Variants of a minibinder against a bacterial PHP domain-containing protein

Target sequence: MRRLKLDLHTHCFELIRYSEISINFIAKLVASIKAKGLDGIAITEHHNSDYGYKVKEIVKHSFSSEVLIIPGQEINVWPVQIVELYLDDTITFRFLAHPGYPGDYYDGMADLHGIELYNPLHDWHIDKQKVKEIAHKYQLLLLANSDAHNIDDIGSYYTELFLEDLISRAKG

Starting minibinder: QDLDVRPPIVRDDPDDPDVRNLHVIGHTPSGEVLRQSMTIARDSTPEEIYAKARLLEAALRAQ

Backbone model:
Amino acid sequence: MRRLKLDLHTHCFELIRYSEISINFIAKLVASIKAKGLDGIAITEHHNSDYGYKVKEIVKHSFSSEVLIIPGQEINVWPVQIVELYLDDTITFRFLAHPGYPGDYYDGMADLHGIELYNPLHDWHIDKQKVKEIAHKYQLLLLANSDAHNIDDIGSYYTELFLEDLISRAKG
Amino acid sequence: QDLDVRPPIVRDDPDDPDVRNLHVIGHTPSGEVLRQSMTIARDSTPEEIYAKARLLEAALRAQ
Repeated sequence: MRRLKLDLHTHCFELIRYSEISINFIAKLVASIKAKGLDGIAITEHHNSDYGYKVKEIVKHSFSSEVLIIPGQEINVWPVQIVELYLDDTITFRFLAHPGYPGDYYDGMADLHGIELYNPLHDWHIDKQKVKEIAHKYQLLLLANSDAHNIDDIGSYYTELFLEDLISRAKG
Repeated sequence: QDLDVRPPIVRDDPDDPDVRNLHVIGHTPSGEVLRQSMTIARDSTPEEIYAKARLLEAALRAQ
């Protein structure tokens, strides 16, 4: 068991229709993941998990699973946003994305497993001391993610962790 | 317009180290992406950024 370098919050398909996902684009995605020294990413489009599952299948069949693709999505749960990561058919890891706009918590805090401490697009509003206090109170894993909206930004922030840490927290 | 407006993001300006770029992004029900942007000083406070983000959101909804 080794530590993985994972970027668990990305939006690189924002301008790409589902029917227009191409092998060429996935090749560039895989190359960027590897060039940044990452072991994998999560694909976390807004309110849509279909992209992550399609990309996972393409990487499996056309790129020999040489990088880890975690399907997921980012959802609005006022006053916060939550990222869901589908680790397998029965295991979902949930984290609170970029806290502090406008809220730092919501009614479902007991169902969370992680919280985003570092996000370069949201560093302007994330109160890092408060996030650490929330993580301690609710026993949440502290995360660093890029929130990349284009391929070049993948891995600008990432978290180094054992995959088993995500799995065991999500099982509860 | 019926928009799902996202929390504002701030990026470094690629050409000018003294400024950053503030973006407010919204999604239409059809999946179209709309954006309003402006430059801000690198040392802008969170309070200044909040105020400008609200102006950009109003402009976005007026499109």

All structures and binding effects described here are computed predictions, not measurements.

(1) Applied to the starting binder, D to L at position 4 and P to N at position 7 are predicted to be highly detrimental to binding. Originally, D4 hydrogen bonds to target N76, and P7, in the same loop, rests against target Q81, H98 and Y101. The variant has no reliable pose. Leucine cannot supply that hydrogen bond, but either change could be responsible.

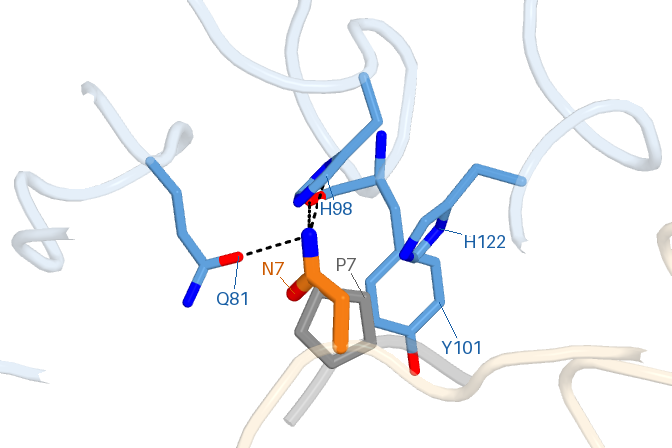
P to N at position 7 (old side chain gray, new orange), with target Q81, H98, Y101 and H122 in blue. Each close-up shows one of several predicted models, with close polar atoms joined by dashes; some don't hold up in repeat predictions, and the text doesn't count them.

(2) Due to P to Y at position 8 and I to Y at position 25, the modelled interaction is severely undermined. Loop residue P8 fits against target Y101 and W124, and its backbone hydrogen bonds to W124, while strand residue I25 only grazes target E14. The variant cannot be placed with confidence; either tyrosine may be too bulky.

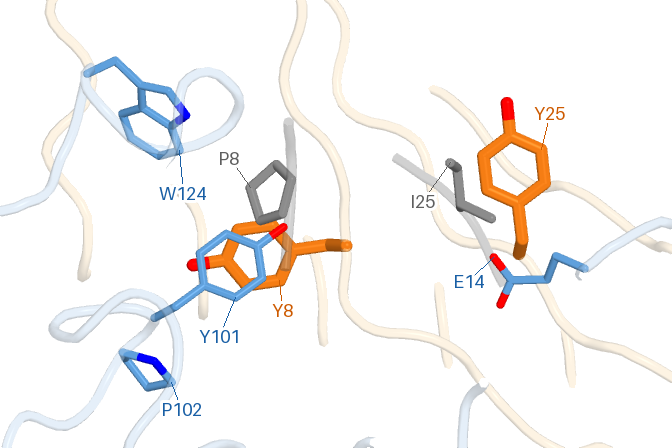
P to Y at position 8 and I to Y at position 25, with target E14, Y101, P102 and W124.

(3) If I to R at position 9 and I to L at position 49 are made, the binder is expected to bind much worse. I9, on the first strand, contacts target L121 and H122, and helix residue I49 contacts target W124. No dependable pose remains. A charge beside L121 or a reshaped contact with W124 could each explain this.

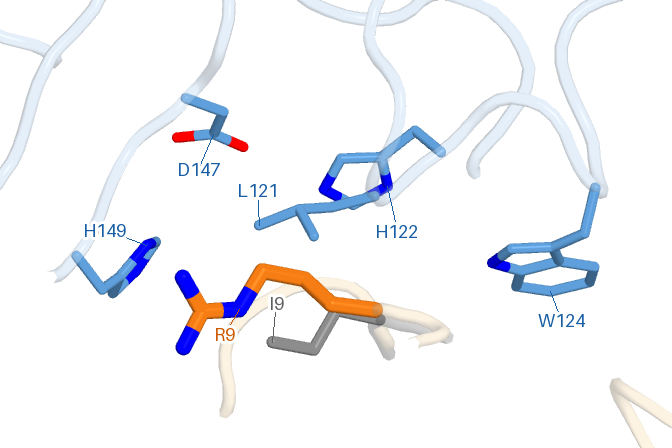
I to R at position 9, overlaid on the earlier pose, with target L121, H122, W124, D147 and H149.

(4) After P to T at position 8 and I to V at position 49, predicted binding moves sharply downward. Both original residues touch target W124, and the variant's placement is uncertain. Losing the proline ring while shortening position 49 may loosen the fit around that tryptophan.

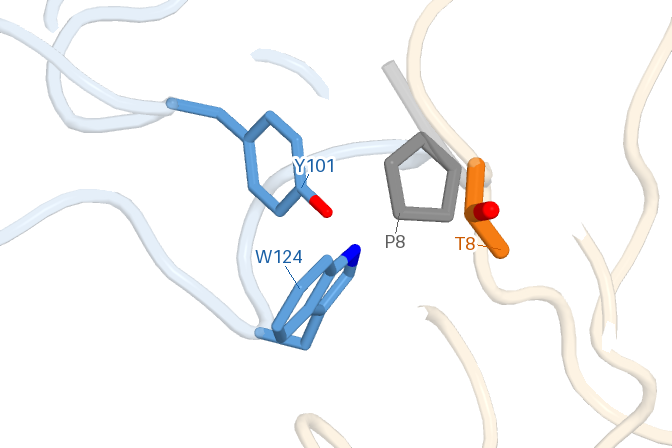
P to T at position 8, overlaid on the earlier pose, with target Y101 and W124.

(5) The change P to A at position 7 is predicted to be roughly neutral. Alanine keeps the contact with target Y101 but gives up Q81 and H98, suggesting that those two contribute little here. The starting binder remains the working design.

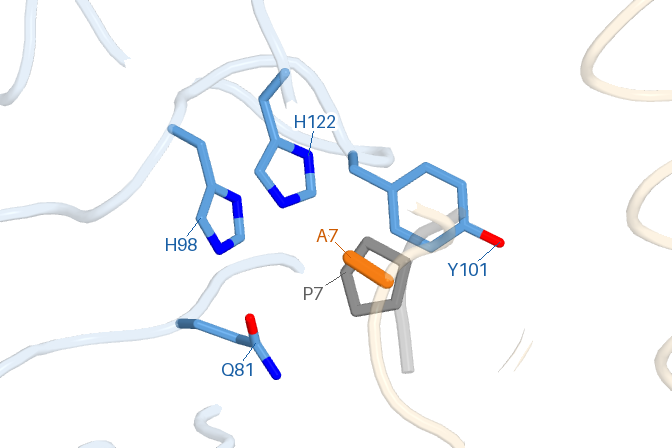
P to A at position 7, with target Q81, H98, Y101 and H122.

(6) With R to L at position 6 and A to M at position 53, the computed interaction is undermined. Leucine still lies against target H46 but lacks arginine's hydrogen bond to it. On the helix, methionine makes fuller contact with target Y101 than alanine does. The lost hydrogen bond is a plausible cause, though not an isolated one.

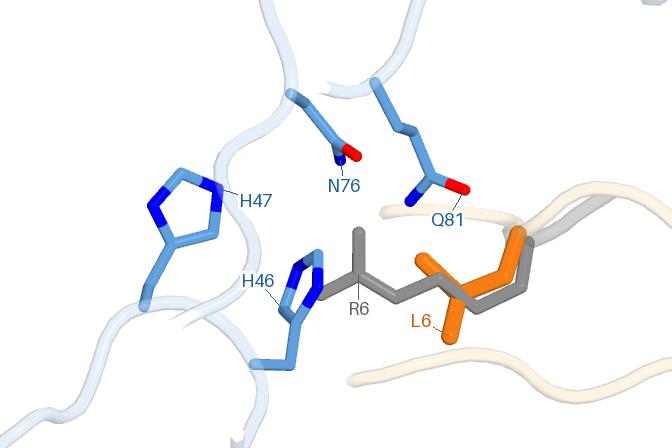
R to L at position 6, with target H46, H47, N76 and Q81.

(7) If I to V at position 25 and I to A at position 49 are made, the binder is expected to bind worse. Its pose becomes uncertain. Since I25 hardly reaches target E14, removing most of the side chain that meets target W124 from position 49 seems the likelier cause.

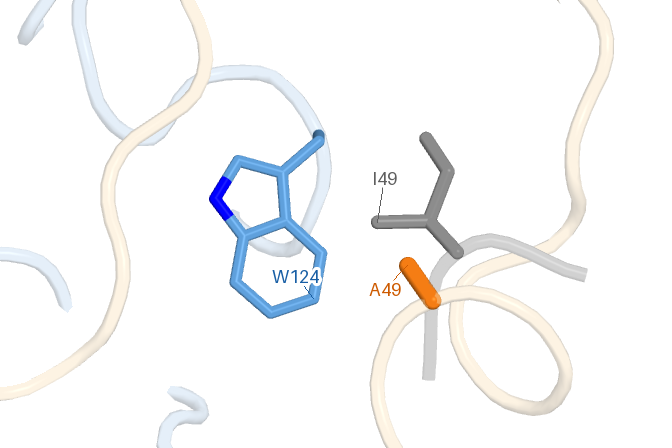
I to A at position 49, with target W124.

(8) Following Y to H at position 50 and A to R at position 62, predicted binding moves upward. On the helix, Y50 hydrogen bonds to the backbone of target G100 and contacts Y101 and W124; the smaller histidine instead both touches and hydrogen bonds to Y101. Position 62 has no lasting target contact before or after, so histidine is the more probable contributor. Both changes enter the working design.

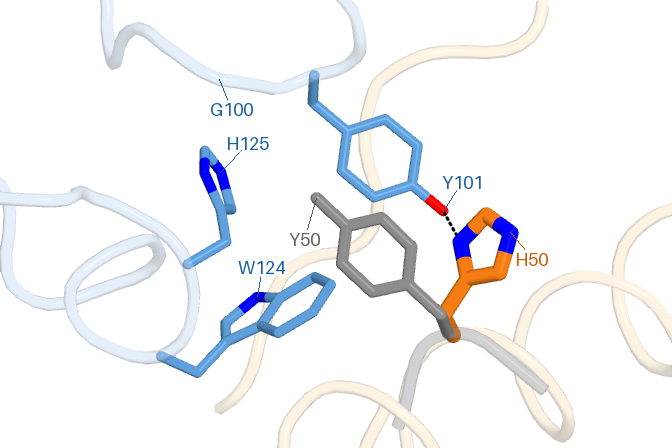
Y to H at position 50, with target G100, Y101, W124 and H125.

(9) Applied to this design, P to Y at position 7 and R to L at position 11 are predicted to be strongly detrimental. Strand residue R11 lies against target L121 and, in the working design, forms a salt bridge with target D153. The variant has no trustworthy pose. Leucine cannot pair with D153, and tyrosine may crowd proline's place beside target Q81, H98 and Y101.

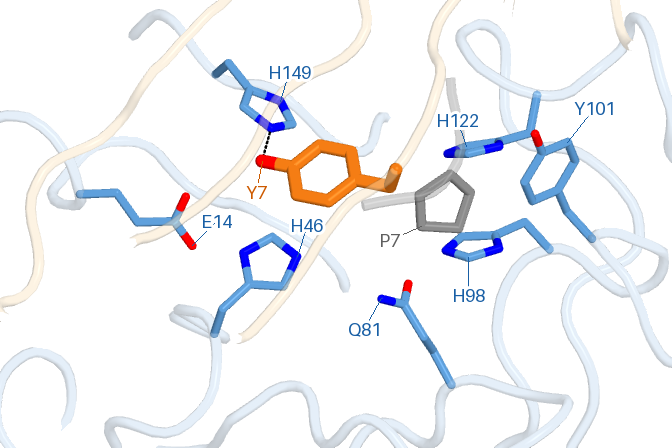
P to Y at position 7, with target E14, H46, Q81, H98, Y101, H122 and H149.

(10) With P to R at position 46, the modelled interaction is essentially undisturbed. This helix position keeps its contact with target W124 and adds contact with H125 and a hydrogen bond to the G100 backbone. The additions bring no evident gain, and the change is not kept.

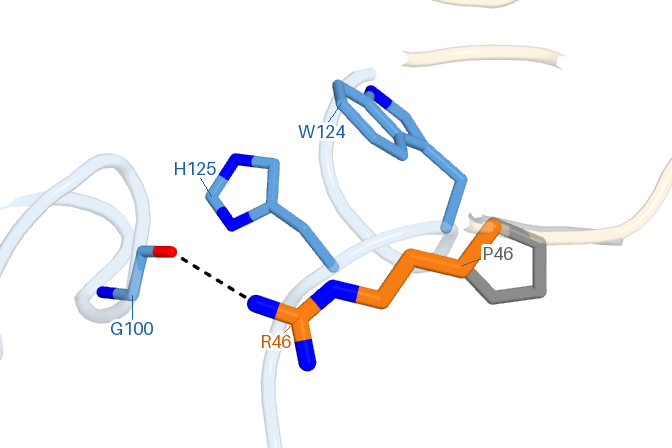
P to R at position 46, with target G100, W124 and H125.

(11) If V to L at position 10 and V to N at position 33 are made, the binder is expected to bind far worse. L10 retains valine's backbone hydrogen bond with target L121 and its contact with W124. On the third strand, N33 trades packing against target E14 and L15 for a hydrogen bond to the E14 backbone. Lost nonpolar contact may be the cost, although leucine could also fit less well.

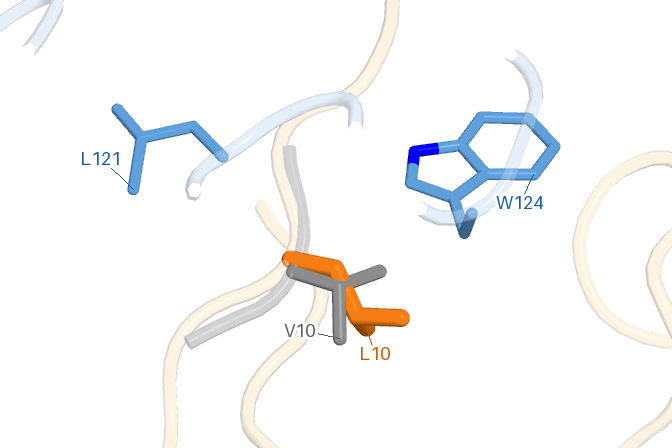
V to L at position 10, with target L121 and W124.

(12) After I to V at position 9 and P to V at position 46, computed binding moves downward. V9 still contacts target L121 and H122, but V46 scarcely reaches target W124. Binder R6 also loses a salt bridge that it makes with target E74 in the working design. Thinner packing may contribute, but the cause is unresolved.

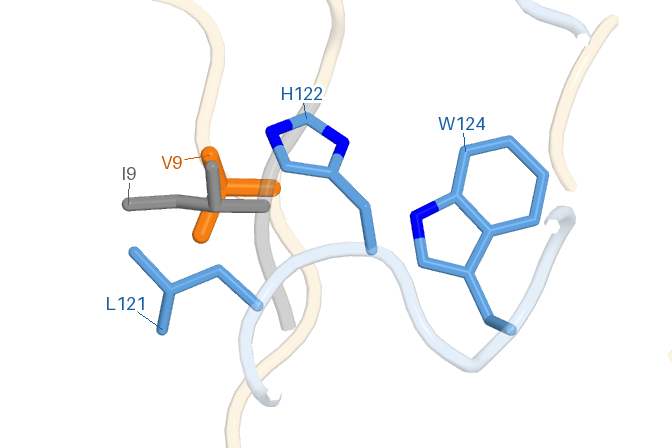
I to V at position 9, with target L121, H122 and W124.

(13) Together, R to Q at position 6 and P to I at position 46 are predicted to be beneficial. Glutamine preserves the contact and hydrogen bond with target H46, and exchanges arginine's links to N76 and E74 for a hydrogen bond to Q81. I46 only brushes target W124, and binder H50 loses its hydrogen bond to Y101. A neutral polar side chain may suit position 6, but the contacts do not clearly explain the gain. Both changes are carried forward.

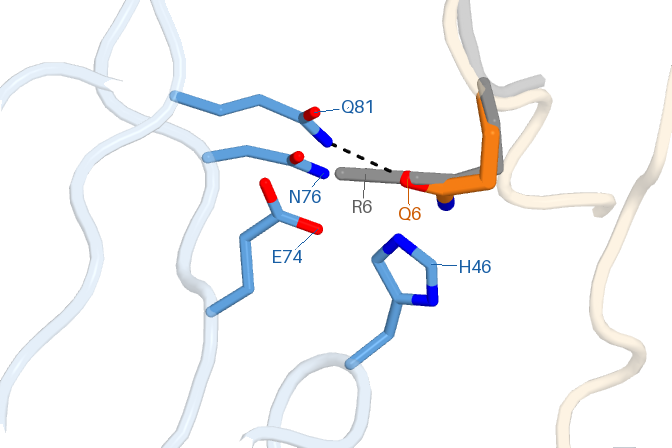
R to Q at position 6, with target H46, E74, N76 and Q81.

(14) Due to P to L at position 8, the predicted interaction is greatly undermined. Leucine keeps both interactions with target W124 but loses the contact with Y101 and the backbone hydrogen bond that P8 now makes to target H122. Proline's ring probably helps hold this loop in shape.

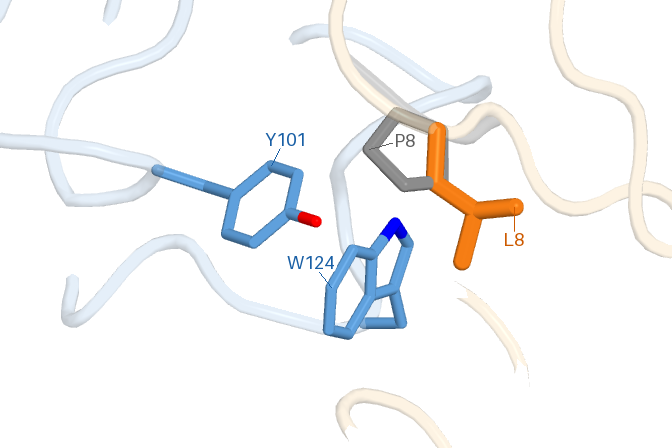
P to L at position 8, with target Y101 and W124.

(15) If I to M at position 9 is made, the binder is expected to bind better. Methionine stays against target L121 and contacts H149 in place of H122. Its longer, unbranched side chain seems to reach further while remaining nonpolar. The change joins the working design.

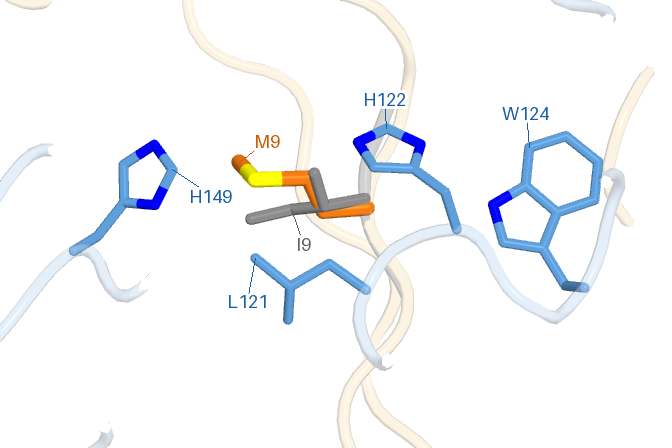
I to M at position 9, with target L121, H122, W124 and H149.

(16) With D to S at position 4 and I to Y at position 49, modelled binding moves steeply downward. In the working design, D4 hydrogen bonds to target H46 and N76, and I49 sits against target W124. The variant finds no reliable pose. Serine may be too short for those bonds, or tyrosine too large beside W124.

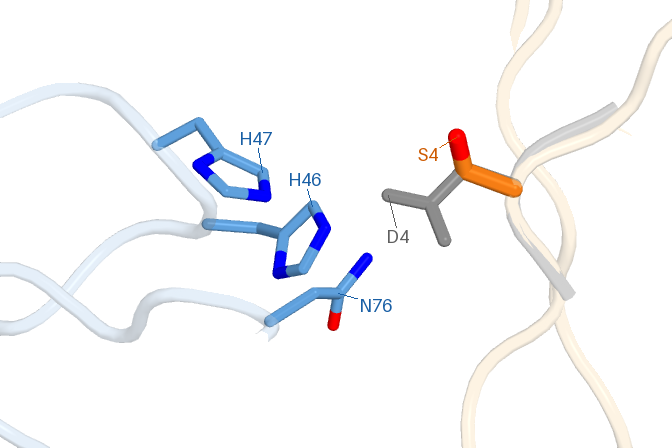
D to S at position 4, overlaid on the earlier pose, with target H46, H47 and N76.

(17) Applied to the design now carrying M9, P to L at position 8 is predicted to be detrimental, though less so than in variant 14. Leucine retains the contacts with target Y101 and W124 and the backbone hydrogen bonds to H122 and W124. Lost contacts therefore cannot explain the decline, which may reflect lost rigidity.

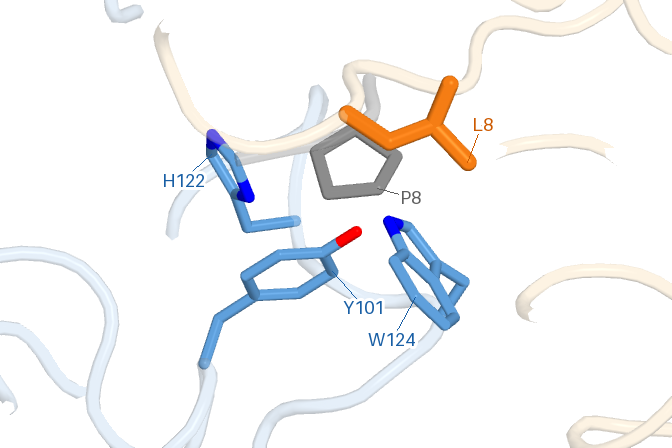
P to L at position 8, with target Y101, H122 and W124.

(18) With I to N at position 46, the computed interaction is about the same. I46 by now rests against target W124; asparagine does too, and adds a hydrogen bond to its backbone. The position appears tolerant of polar side chains, and isoleucine stays.

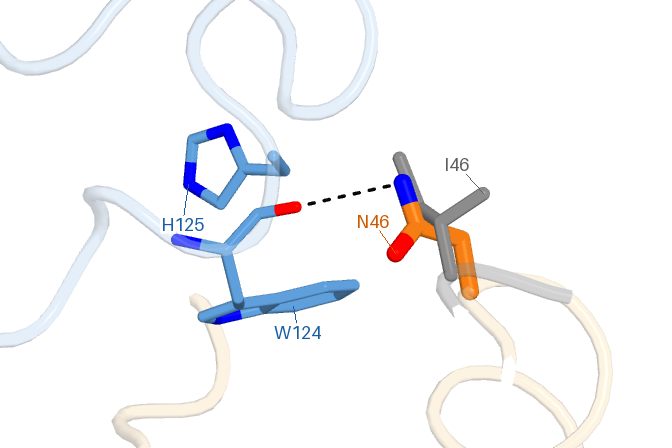
I to N at position 46, with target W124 and H125.

The best design is variant 15, which differs from the start by Q6, M9, I46, H50 and R62. It has a confidently modelled interface and is predicted to bind far better than the starting binder.

Final sequence: QDLDVQPPMVRDDPDDPDVRNLHVIGHTPSGEVLRQSMTIARDSTIEEIHAKARLLEAALRRQ

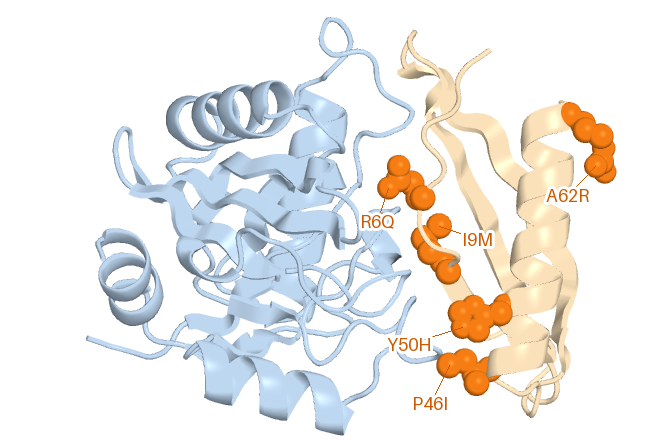
The final complex, with the target pale blue, the binder pale orange and the changed side chains as orange spheres.

The predictions favor a binder whose positions 4 to 11 run along the target, with a helix also covering target Y101 and W124. The best-supported choices are proline at position 8, against those two aromatic residues, and methionine at position 9, against target L121 and H149. Evidence from paired changes favors hydrogen-bonding side chains, D4 and Q6, near target H46, N76 and Q81, and histidine at position 50 beside Y101. It also favors keeping the branched nonpolar V10 and I49 on W124, V33 on target E14 and L15, and R11 beside L121. Position 7 accepts alanine, and position 46 accepts varied side chains.

Leucine at position 8 is best avoided. Less certainly, so are replacing D4 or I49, tyrosine at position 7, a charge at position 9 and a polar residue at position 33. An added hydrogen bond does not by itself improve predicted binding.